Fitting a nanobody to a RelE/ParE family toxin

How can one protein surface satisfy exposed tryptophans, polar amides and positively charged loops at once? This site on a type II toxin-antitoxin RelE/ParE family toxin from Myxococcota presents all three. Rings favor nonpolar cover, amides need well-aimed hydrogen bonds, and charges need water or a suitable partner.

The target sequence is MKVVFLGRSAAQARAVEAWWRDNQGSSSLFTNELALALRLLKRAPEMGAPYAPRADRGVRRLLLRRTQYHIYYVYDRDKKVIGVLAIWSCLRGKPPKLG

The starting nanobody is QVQLQESGGGLVQAGGSLRLSCAASGNLLNVMFMGWYRQAPGKEREFVASILRSGVLNYADSVKGRFTISRDNAKNTVYLQMNSLKPEDTAVYYCAVVKMVGRGPVSTKKYWGQGTQVTVSS

Structure prediction before any mutation:
Amino acid sequence: MKVVFLGRSAAQARAVEAWWRDNQGSSSLFTNELALALRLLKRAPEMGAPYAPRADRGVRRLLLRRTQYHIYYVYDRDKKVIGVLAIWSCLRGKPPKLG
Amino acid sequence: QVQLQESGGGLVQAGGSLRLSCAASGNLLNVMFMGWYRQAPGKEREFVASILRSGVLNYADSVKGRFTISRDNAKNTVYLQMNSLKPEDTAVYYCAVVKMVGRGPVSTKKYWGQGTQVTVSS
Repeated sequence: MKVVFLGRSAAQARAVEAWWRDNQGSSSLFTNELALALRLLKRAPEMGAPYAPRADRGVRRLLLRRTQYHIYYVYDRDKKVIGVLAIWSCLRGKPPKLG
Repeated sequence: QVQLQESGGGLVQAGGSLRLSCAASGNLLNVMFMGWYRQAPGKEREFVASILRSGVLNYADSVKGRFTISRDNAKNTVYLQMNSLKPEDTAVYYCAVVKMVGRGPVSTKKYWGQGTQVTVSS
């Protein structure tokens, strides 16, 4: 099982990491929670809730409970790949563009 | 917008304790965290402690085990209990609220209080 970051998701993850480092003393709260979540997804790729607005593409969404971000992703069962589409705050604002 | 009222600063001997309070008012929707920063003379403002919307607590290494952040949701007030104070804790302490605004994973706005002086004598 492998994880790939698609579209802008890698840049989003780096932007969030840098923001936490600059504003919270370190990035470790976010980076540790993200790393744990990706390890959990590798073992249970369907644990994220289906994301209804993009059900046509099989998009799922996982909440990072501590830092209050969502991971938007797709799971390719045949290729055993988890594709991360976005890292996005769950608080408010427009949802991320997923393609 | 957001208004912050700090209180509880003062002069204390090394080893002593102080409790800071910060009452928040105004538009508190989409608050990501509330917290404390401090600035000593000639130094940059540095992070001290925060309490996230989720309730998770975060501390700078220099204050872990000595400072405790807490929140009273009914009063929209955050507290900083400072124990075992050292002369290097001397600074102006600022309350902050950080809100998510706009688009993107890091679109935030930070609101500051006026600051309260904490002086720890040796």

Each chain is numbered sequentially, without an antibody numbering scheme. Every structure here, and every gain, loss or lack of change in binding, is a computational estimate rather than a measurement.

Initially, the nanobody's CDR1 covers the target's helical Trp19 and Trp20, CDR2 reaches Gln24 and Arg66, and CDR3 runs from the helix to Trp88 and Lys94. This design is the current lead.

What do V56T in CDR2 and R103G in CDR3 do? The variant is predicted to bind better and becomes the current lead. Arg103 sits near the target's Lys94, so replacing it with glycine plausibly relieves repulsion between positive charges. Thr56 only grazes the target's Leu29 and Arg66, where valine packed, while the binder's Leu52 picks up Leu29. Their separate contributions are unknown.

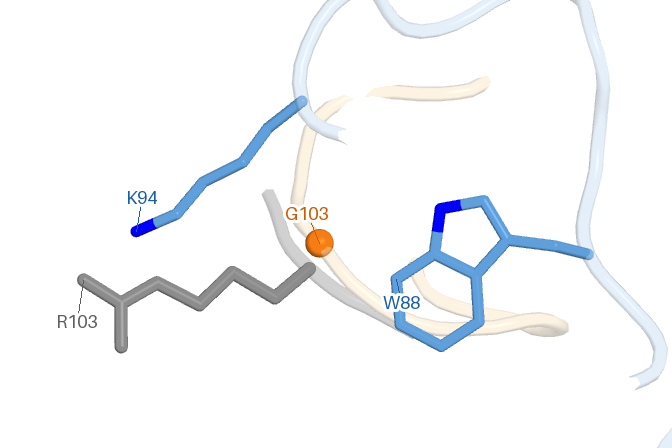
R103G is shown near Trp88 and Lys94, with the old side chain gray, the new one orange and target residues blue. Throughout, dashed lines are the polar contacts of just the one model drawn; the description keeps to bonds found in a majority of the models.

What follows from S54R, T56I and G103Y? Together they are expected to hurt. Ile56 packs against the target's Arg66, and Tyr103 against Trp88 and Lys94. However, Arg54 loses serine's hydrogen bond to the Arg66 backbone and brings positive charge toward an already basic loop, which may outweigh the added packing.

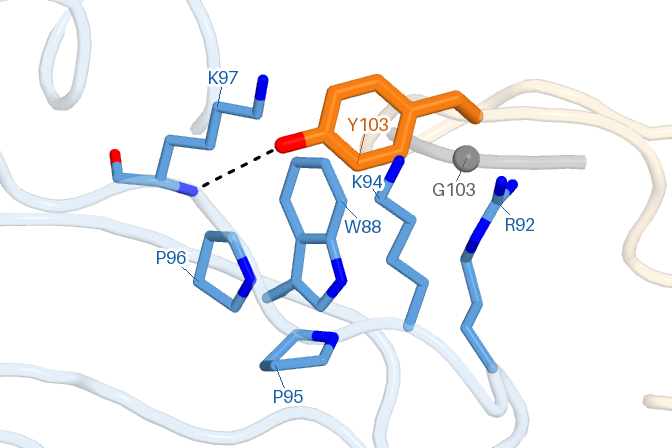
G103Y is shown with the target's Trp88, Arg92, Lys94 and Lys97.

How does a variant with T56V, N58R and K109Y fare? It is predicted to bind worse. Arg58 keeps asparagine's hydrogen bonds to the target's Gln24, trades Ser27 for Ser26, and packs on Trp20 and Leu29. Val56 regains Leu29, and position 109 stays unengaged. The binder's Asn30, Phe47 and Leu52 each lose a packing contact, so the long arginine may disturb the surrounding fit.

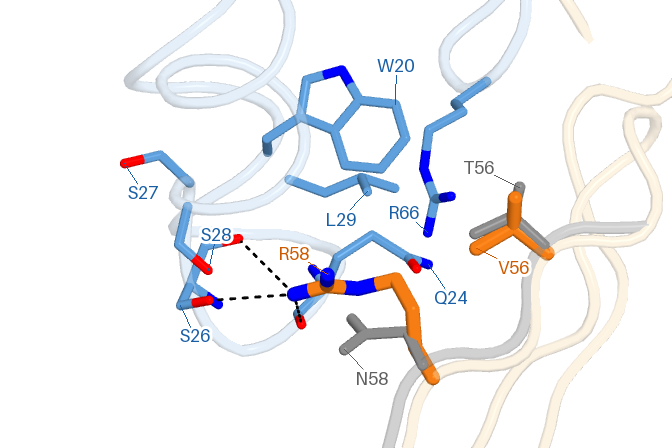
N58R and T56V are shown with the target's Trp20, Gln24, Ser26, Leu29 and Arg66.

What is the effect of L52I, S54D and G103I? Predicted binding is far worse. Ile52 keeps the target's Trp20 and Leu29 but loses Thr67. Asp54 exchanges the hydrogen bond to the Arg66 backbone for a salt bridge, and Ile103 adds packing on Trp88 and Lys94. Leucine's shape and serine's bond may matter, although these modest contact changes hardly explain so large a drop.

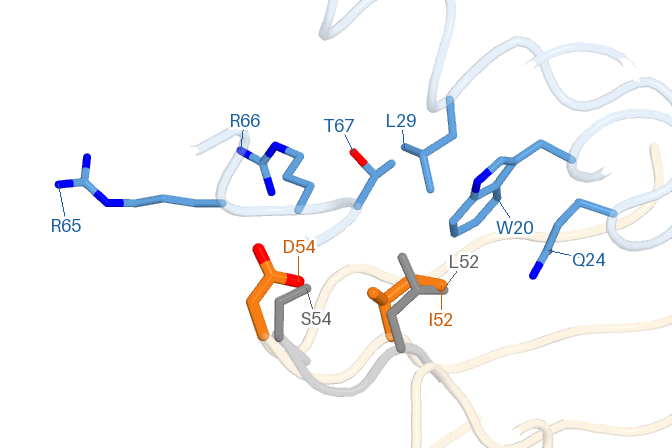
L52I and S54D are shown with the target's Trp20, Leu29, Arg66 and Thr67.

What about F33L, L52A, S54V and V98P? They are expected to hurt greatly, and no reliable complex emerges. In the current lead, Phe33 and Val98 cover the target's Trp19, Leu52 covers Trp20, and Ser54 bonds to Arg66. Shrinking the tryptophans' cover while removing that hydroxyl probably undermines several supports at once.

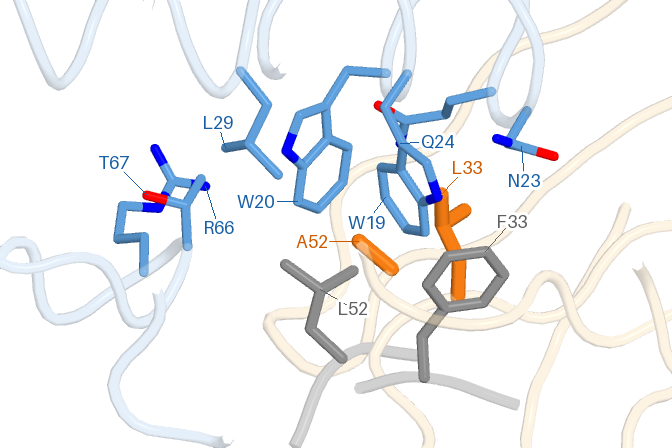
F33L and L52A are shown with the target's Trp19, Trp20, Gln24 and Leu29.

How do L52E, S54D and K110R compare with the current lead? The variant is predicted to bind far worse, with its placement uncertain. Glutamate would put a charge where Leu52 meets the target's nonpolar Trp20 and Leu29, a likely penalty. The hydrogen bonds from Ser54 to the target's Arg66 and from Lys110 to Asn23 are also at stake.

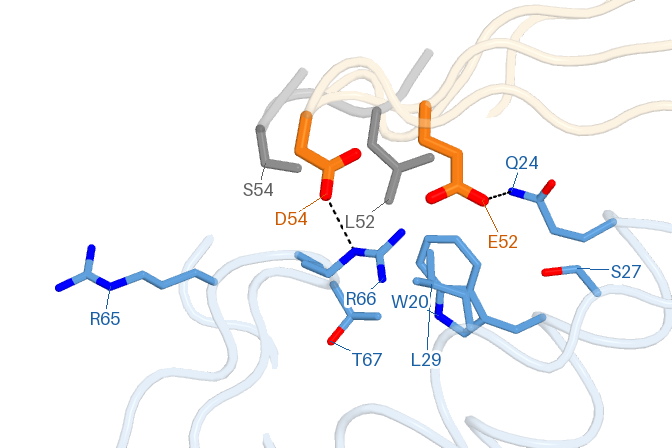
L52E and S54D are shown with the target's Trp20, Leu29 and Arg66.

What happens with G104W and P105H in CDR3? The pair is expected to hurt. Both new residues use their backbones to bond to the target's Arg92. But proline's packing on Gln12, Val16 and Trp88 and its backbone bond to Tyr69 disappear, leaving histidine against Ala15. Glycine and proline suit tight turns, so larger residues may reshape this one.

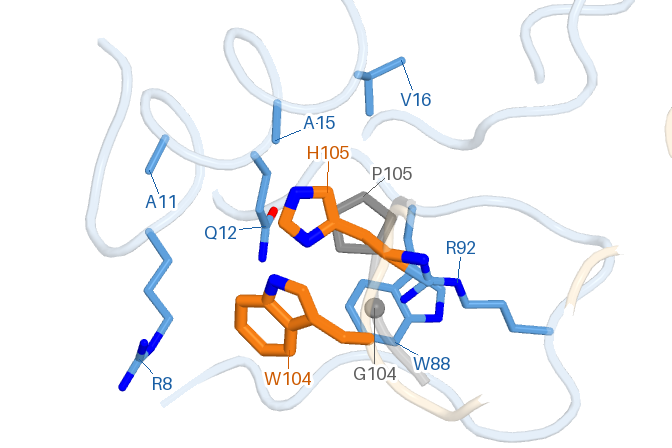
P105H and G104W are shown with the target's Gln12, Ala15, Val16, Trp88 and Arg92.

Where do G102Q, G104Y and K110I lead? Binding is predicted to be far worse, and the model settles on no dependable arrangement. The two glycines only brush the target's Arg92 and Trp88, so their value may lie in backbone freedom. Isoleucine also cannot supply Lys110's hydrogen bond to the target's Asn23.

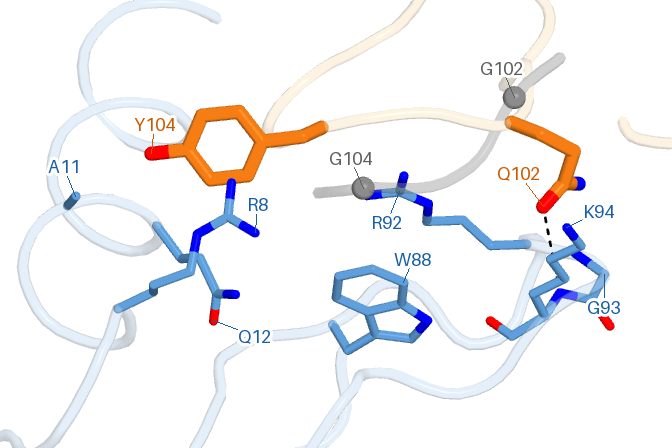
G104Y and G102Q are shown with the target's Trp88, Arg92 and Lys94.

What comes of M32I, M100P and S107D? They are expected to help, and all three enter the current lead. In CDR1, Ile32 keeps the target's Trp19 and trades Trp20 for Leu91. In CDR3, Pro100 packs on Arg92, whereas methionine lay against Ser89 and Leu91. The backbones of Val101 and the previously unengaged position 107 now bond to Arg92, though Pro105 loses its bond to Tyr69. Proline may steady the loop against Arg92, but no mutation is tested alone.

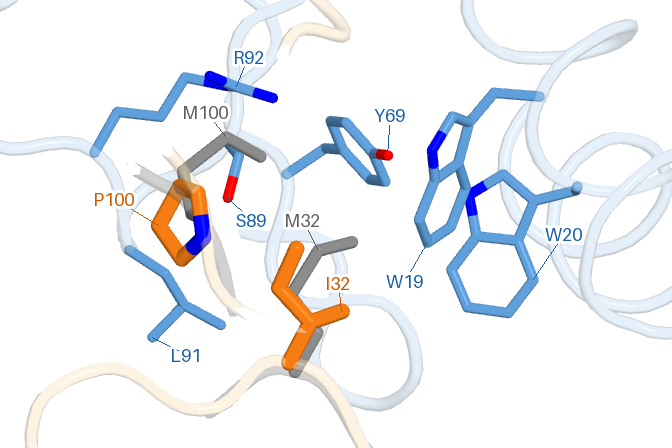
M32I and M100P are shown with the target's Trp19, Trp20, Leu91 and Arg92.

What do S54D and N58T bring to CDR2? This variant is predicted to bind worse. Asp54 forms a salt bridge with the target's Arg66 but gives up the backbone hydrogen bond and the packing on Gln68. Thr58 still bonds to the Gln24 side chain, but loses its backbone and Leu29. An exposed salt bridge, competing with water, may not repay those losses.

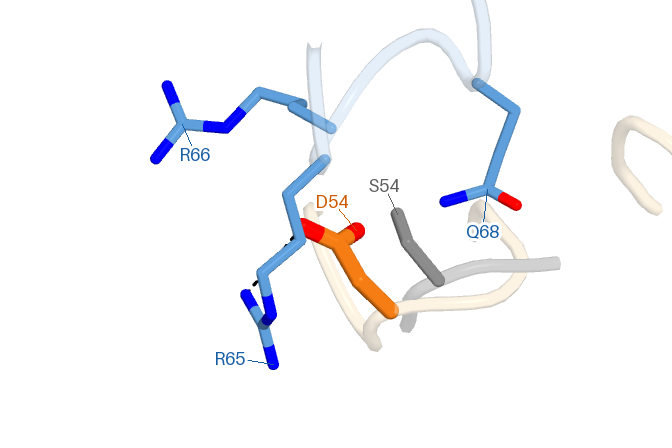
S54D is shown with the target's Arg65, Arg66 and Gln68.

How does the interface respond to F33H, P105E and D107V? The mutations are expected to hurt severely, leaving no trustworthy pose. Histidine makes the cover over the target's Trp19 more polar, and glutamate replaces a ring packed on Trp88. Positions 105 and 107 both bond to Arg92 through their backbones, so a changed loop shape could cost both bonds.

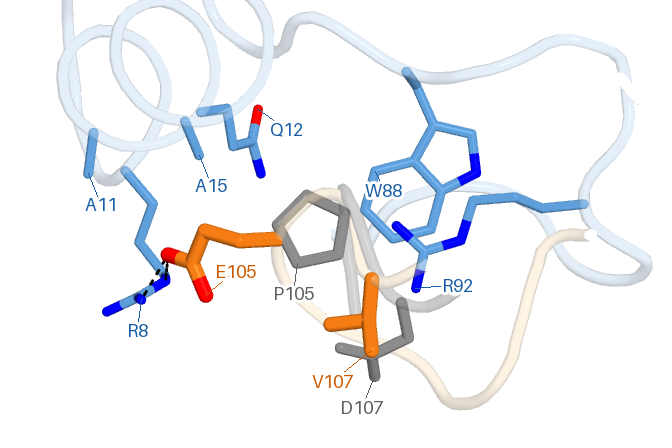
P105E and D107V are shown with the target's Gln12, Trp88 and Arg92.

What is the result of N30T, I32F, T56S and G104R? The prediction is far worse binding. Phe32 keeps the target's Leu91 but leaves Trp19 for Ser89, and Ser56 loses threonine's packing on Leu29 and Arg66. Thr30 skims Leu91, as asparagine does. Arg104 retains glycine's backbone bond to Arg92 but adds positive charge nearby. Thinner packing and repulsion could both contribute.

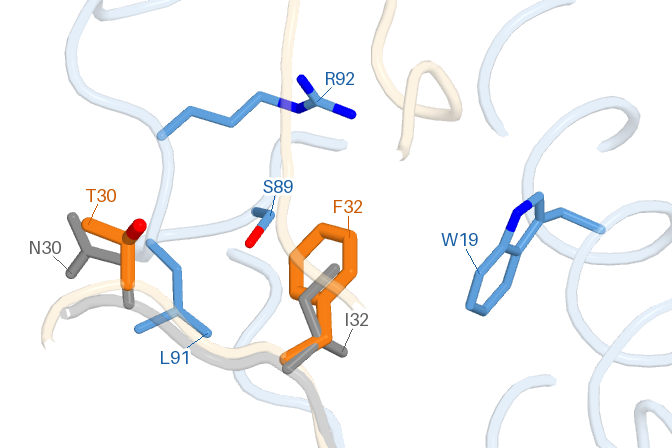
I32F and N30T are shown with the target's Trp19, Ser89 and Leu91.

What if the binder carries S50L and K110M? It is predicted to bind far worse, without a convincing docked structure. Ser50 and Lys110 hydrogen-bond to the target's neighboring Gln24 and Asn23. Neither nonpolar replacement can do that job, and leucine may also crowd Gln24.

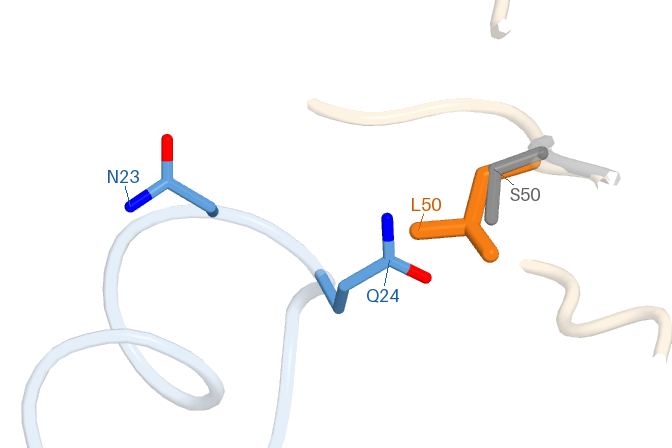
S50L is shown laid onto the earlier design's pose, beside the target's Asn23 and Gln24.

How do F33Y, L57I, V101S and G103E perform? The variant is predicted to bind better and replaces the current lead. Tyr33 keeps the target's Trp19 and Gln24 and trades Asn23 for Trp20, so one ring covers both tryptophans. Glu103 forms a salt bridge with Lys94, which glycine cannot. These gains plausibly outweigh two lost hydrogen bonds, from position 101 to Arg92 and from Asn58 to the Gln24 backbone. Position 57 makes no lasting contact either way.

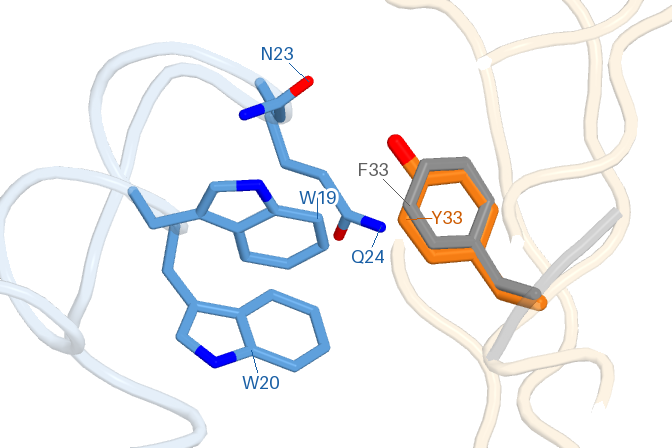
F33Y is shown with the target's Trp19, Trp20, Asn23 and Gln24.

What changes with S54Q, P100I and T108L? They are expected to hurt badly, and the binding geometry becomes uncertain. Glutamine may be too long to reproduce Ser54's bond to the target's Arg66 backbone. Isoleucine removes the proline resting on Leu91 and Arg92, and leucine lacks the hydroxyl with which Thr108 bonds to Trp19.

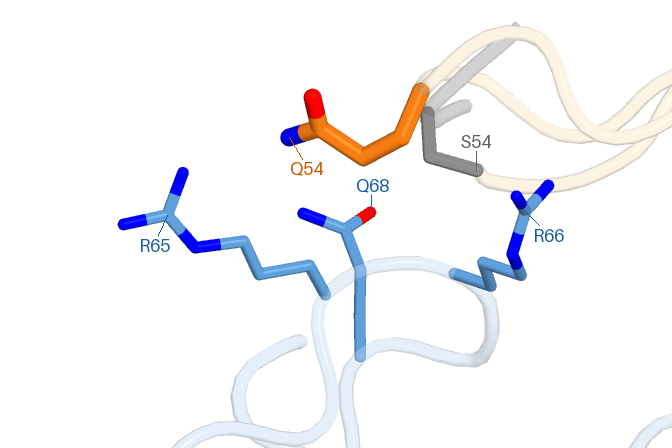
S54Q is shown laid onto the earlier design's pose, beside the target's Arg65, Arg66 and Gln68.

What should we expect from S50Y, E103Y and P105M? Predicted binding is much worse, with no credible complex to inspect. Tyrosine is probably too bulky for Ser50's place beside the target's Gln24. The variant also forfeits Glu103's charge pairing with Lys94 and the rigid proline against Gln12 and Trp88.

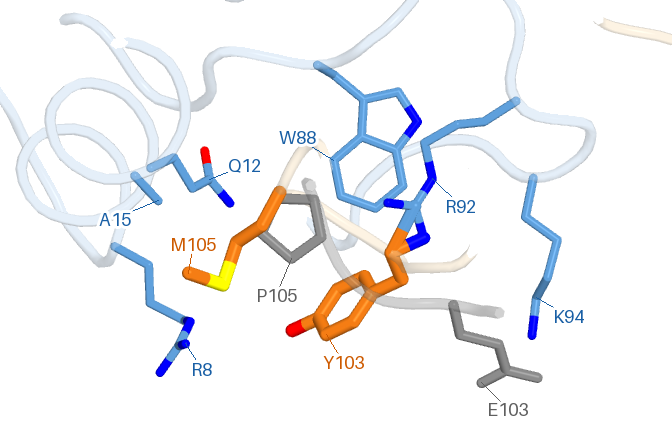
P105M and E103Y are shown with the target's Gln12, Trp88, Arg92 and Lys94.

How do L52S, R53K, T56S and G104R turn out? The set is expected to hurt greatly, and its pose is unresolved. The serines offer less surface than Leu52 and Thr56, which meet the target's Trp20, Leu29, Thr67 and Arg66. Lysine may not reproduce Arg53's packing on Gln68 and Leu91, while Arg104 brings like charge toward Arg92.

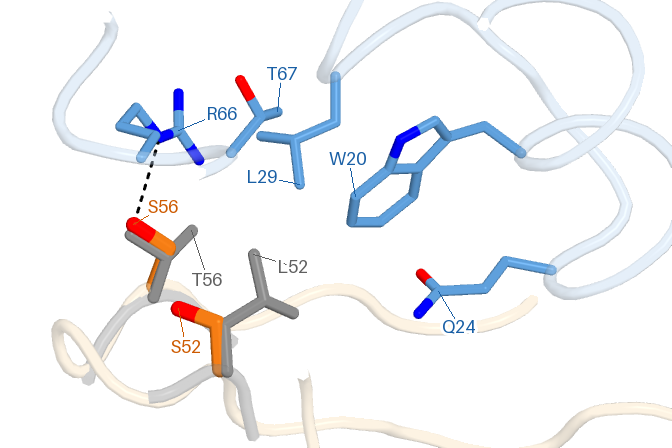
L52S and T56S are shown with the target's Trp20, Leu29, Arg66 and Thr67.

What do Y33F, T56V and I57L do together? This variant is predicted to bind worse. Phe33 trades the target's Trp20 back for Asn23, and Leu52 loses Thr67, although Val56 gains Leu29 and Asn58 recovers its bond to the Gln24 backbone. Position 57 remains unengaged. Since Glu103 is retained, at least one of the three replaced residues appears useful, with Tyr33 a plausible candidate.

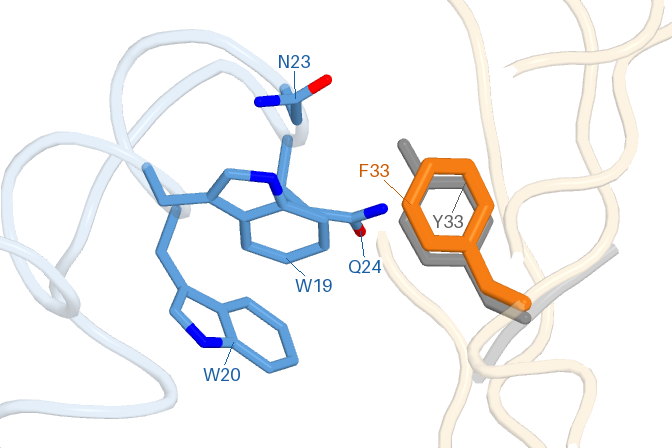
Y33F is shown with the target's Trp19, Trp20, Asn23 and Gln24.

The best design overall carries M32I, F33Y, V56T, L57I, M100P, V101S, R103E and S107D. It is predicted to bind far better than the start, with a confidently modelled interface.

Its sequence is QVQLQESGGGLVQAGGSLRLSCAASGNLLNVIYMGWYRQAPGKEREFVASILRSGTINYADSVKGRFTISRDNAKNTVYLQMNSLKPEDTAVYYCAVVKPSGEGPVDTKKYWGQGTQVTVSS

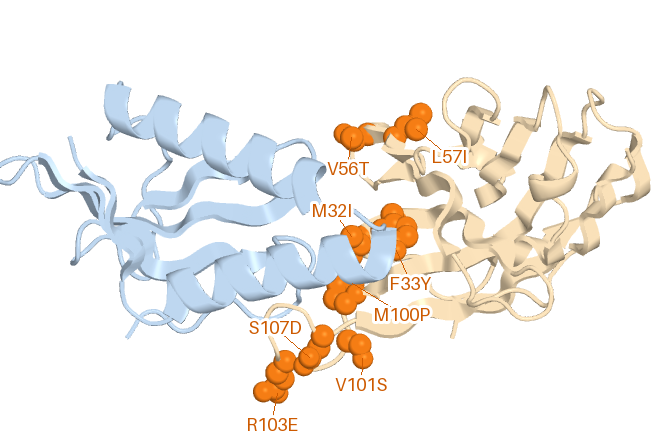
The whole final complex is shown with the target pale blue, the binder pale orange and side chains that differ from the start as orange spheres.

What, then, does this target want? Because mutations come in groups, each preference is an inference. The predictions favor covering the target's Trp19 and Trp20 with an aromatic ring at binder position 33, preferably tyrosine, supported by Leu52, Val98, Val106 and Thr108. They favor keeping the hydrogen bonds from the binder's Ser50 and Asn58 to Gln24, Tyr37 and Lys110 to Asn23, and Ser54 to the Arg66 backbone, with threonine at 56.

Around the target's Trp88, Leu91 and Arg92, the predictions favor Ile32 and a CDR3 shaped by Pro100, Gly104 and Pro105, whose backbone bonds to Arg92. Glutamate at 103 complements the target's Lys94. They disfavor added positive charge near the basic loops, bulk at 50 or 104, and replacing Leu52, Pro105 or Lys110. An available salt bridge is not enough by itself: every variant with aspartate in place of Ser54 is predicted to bind worse.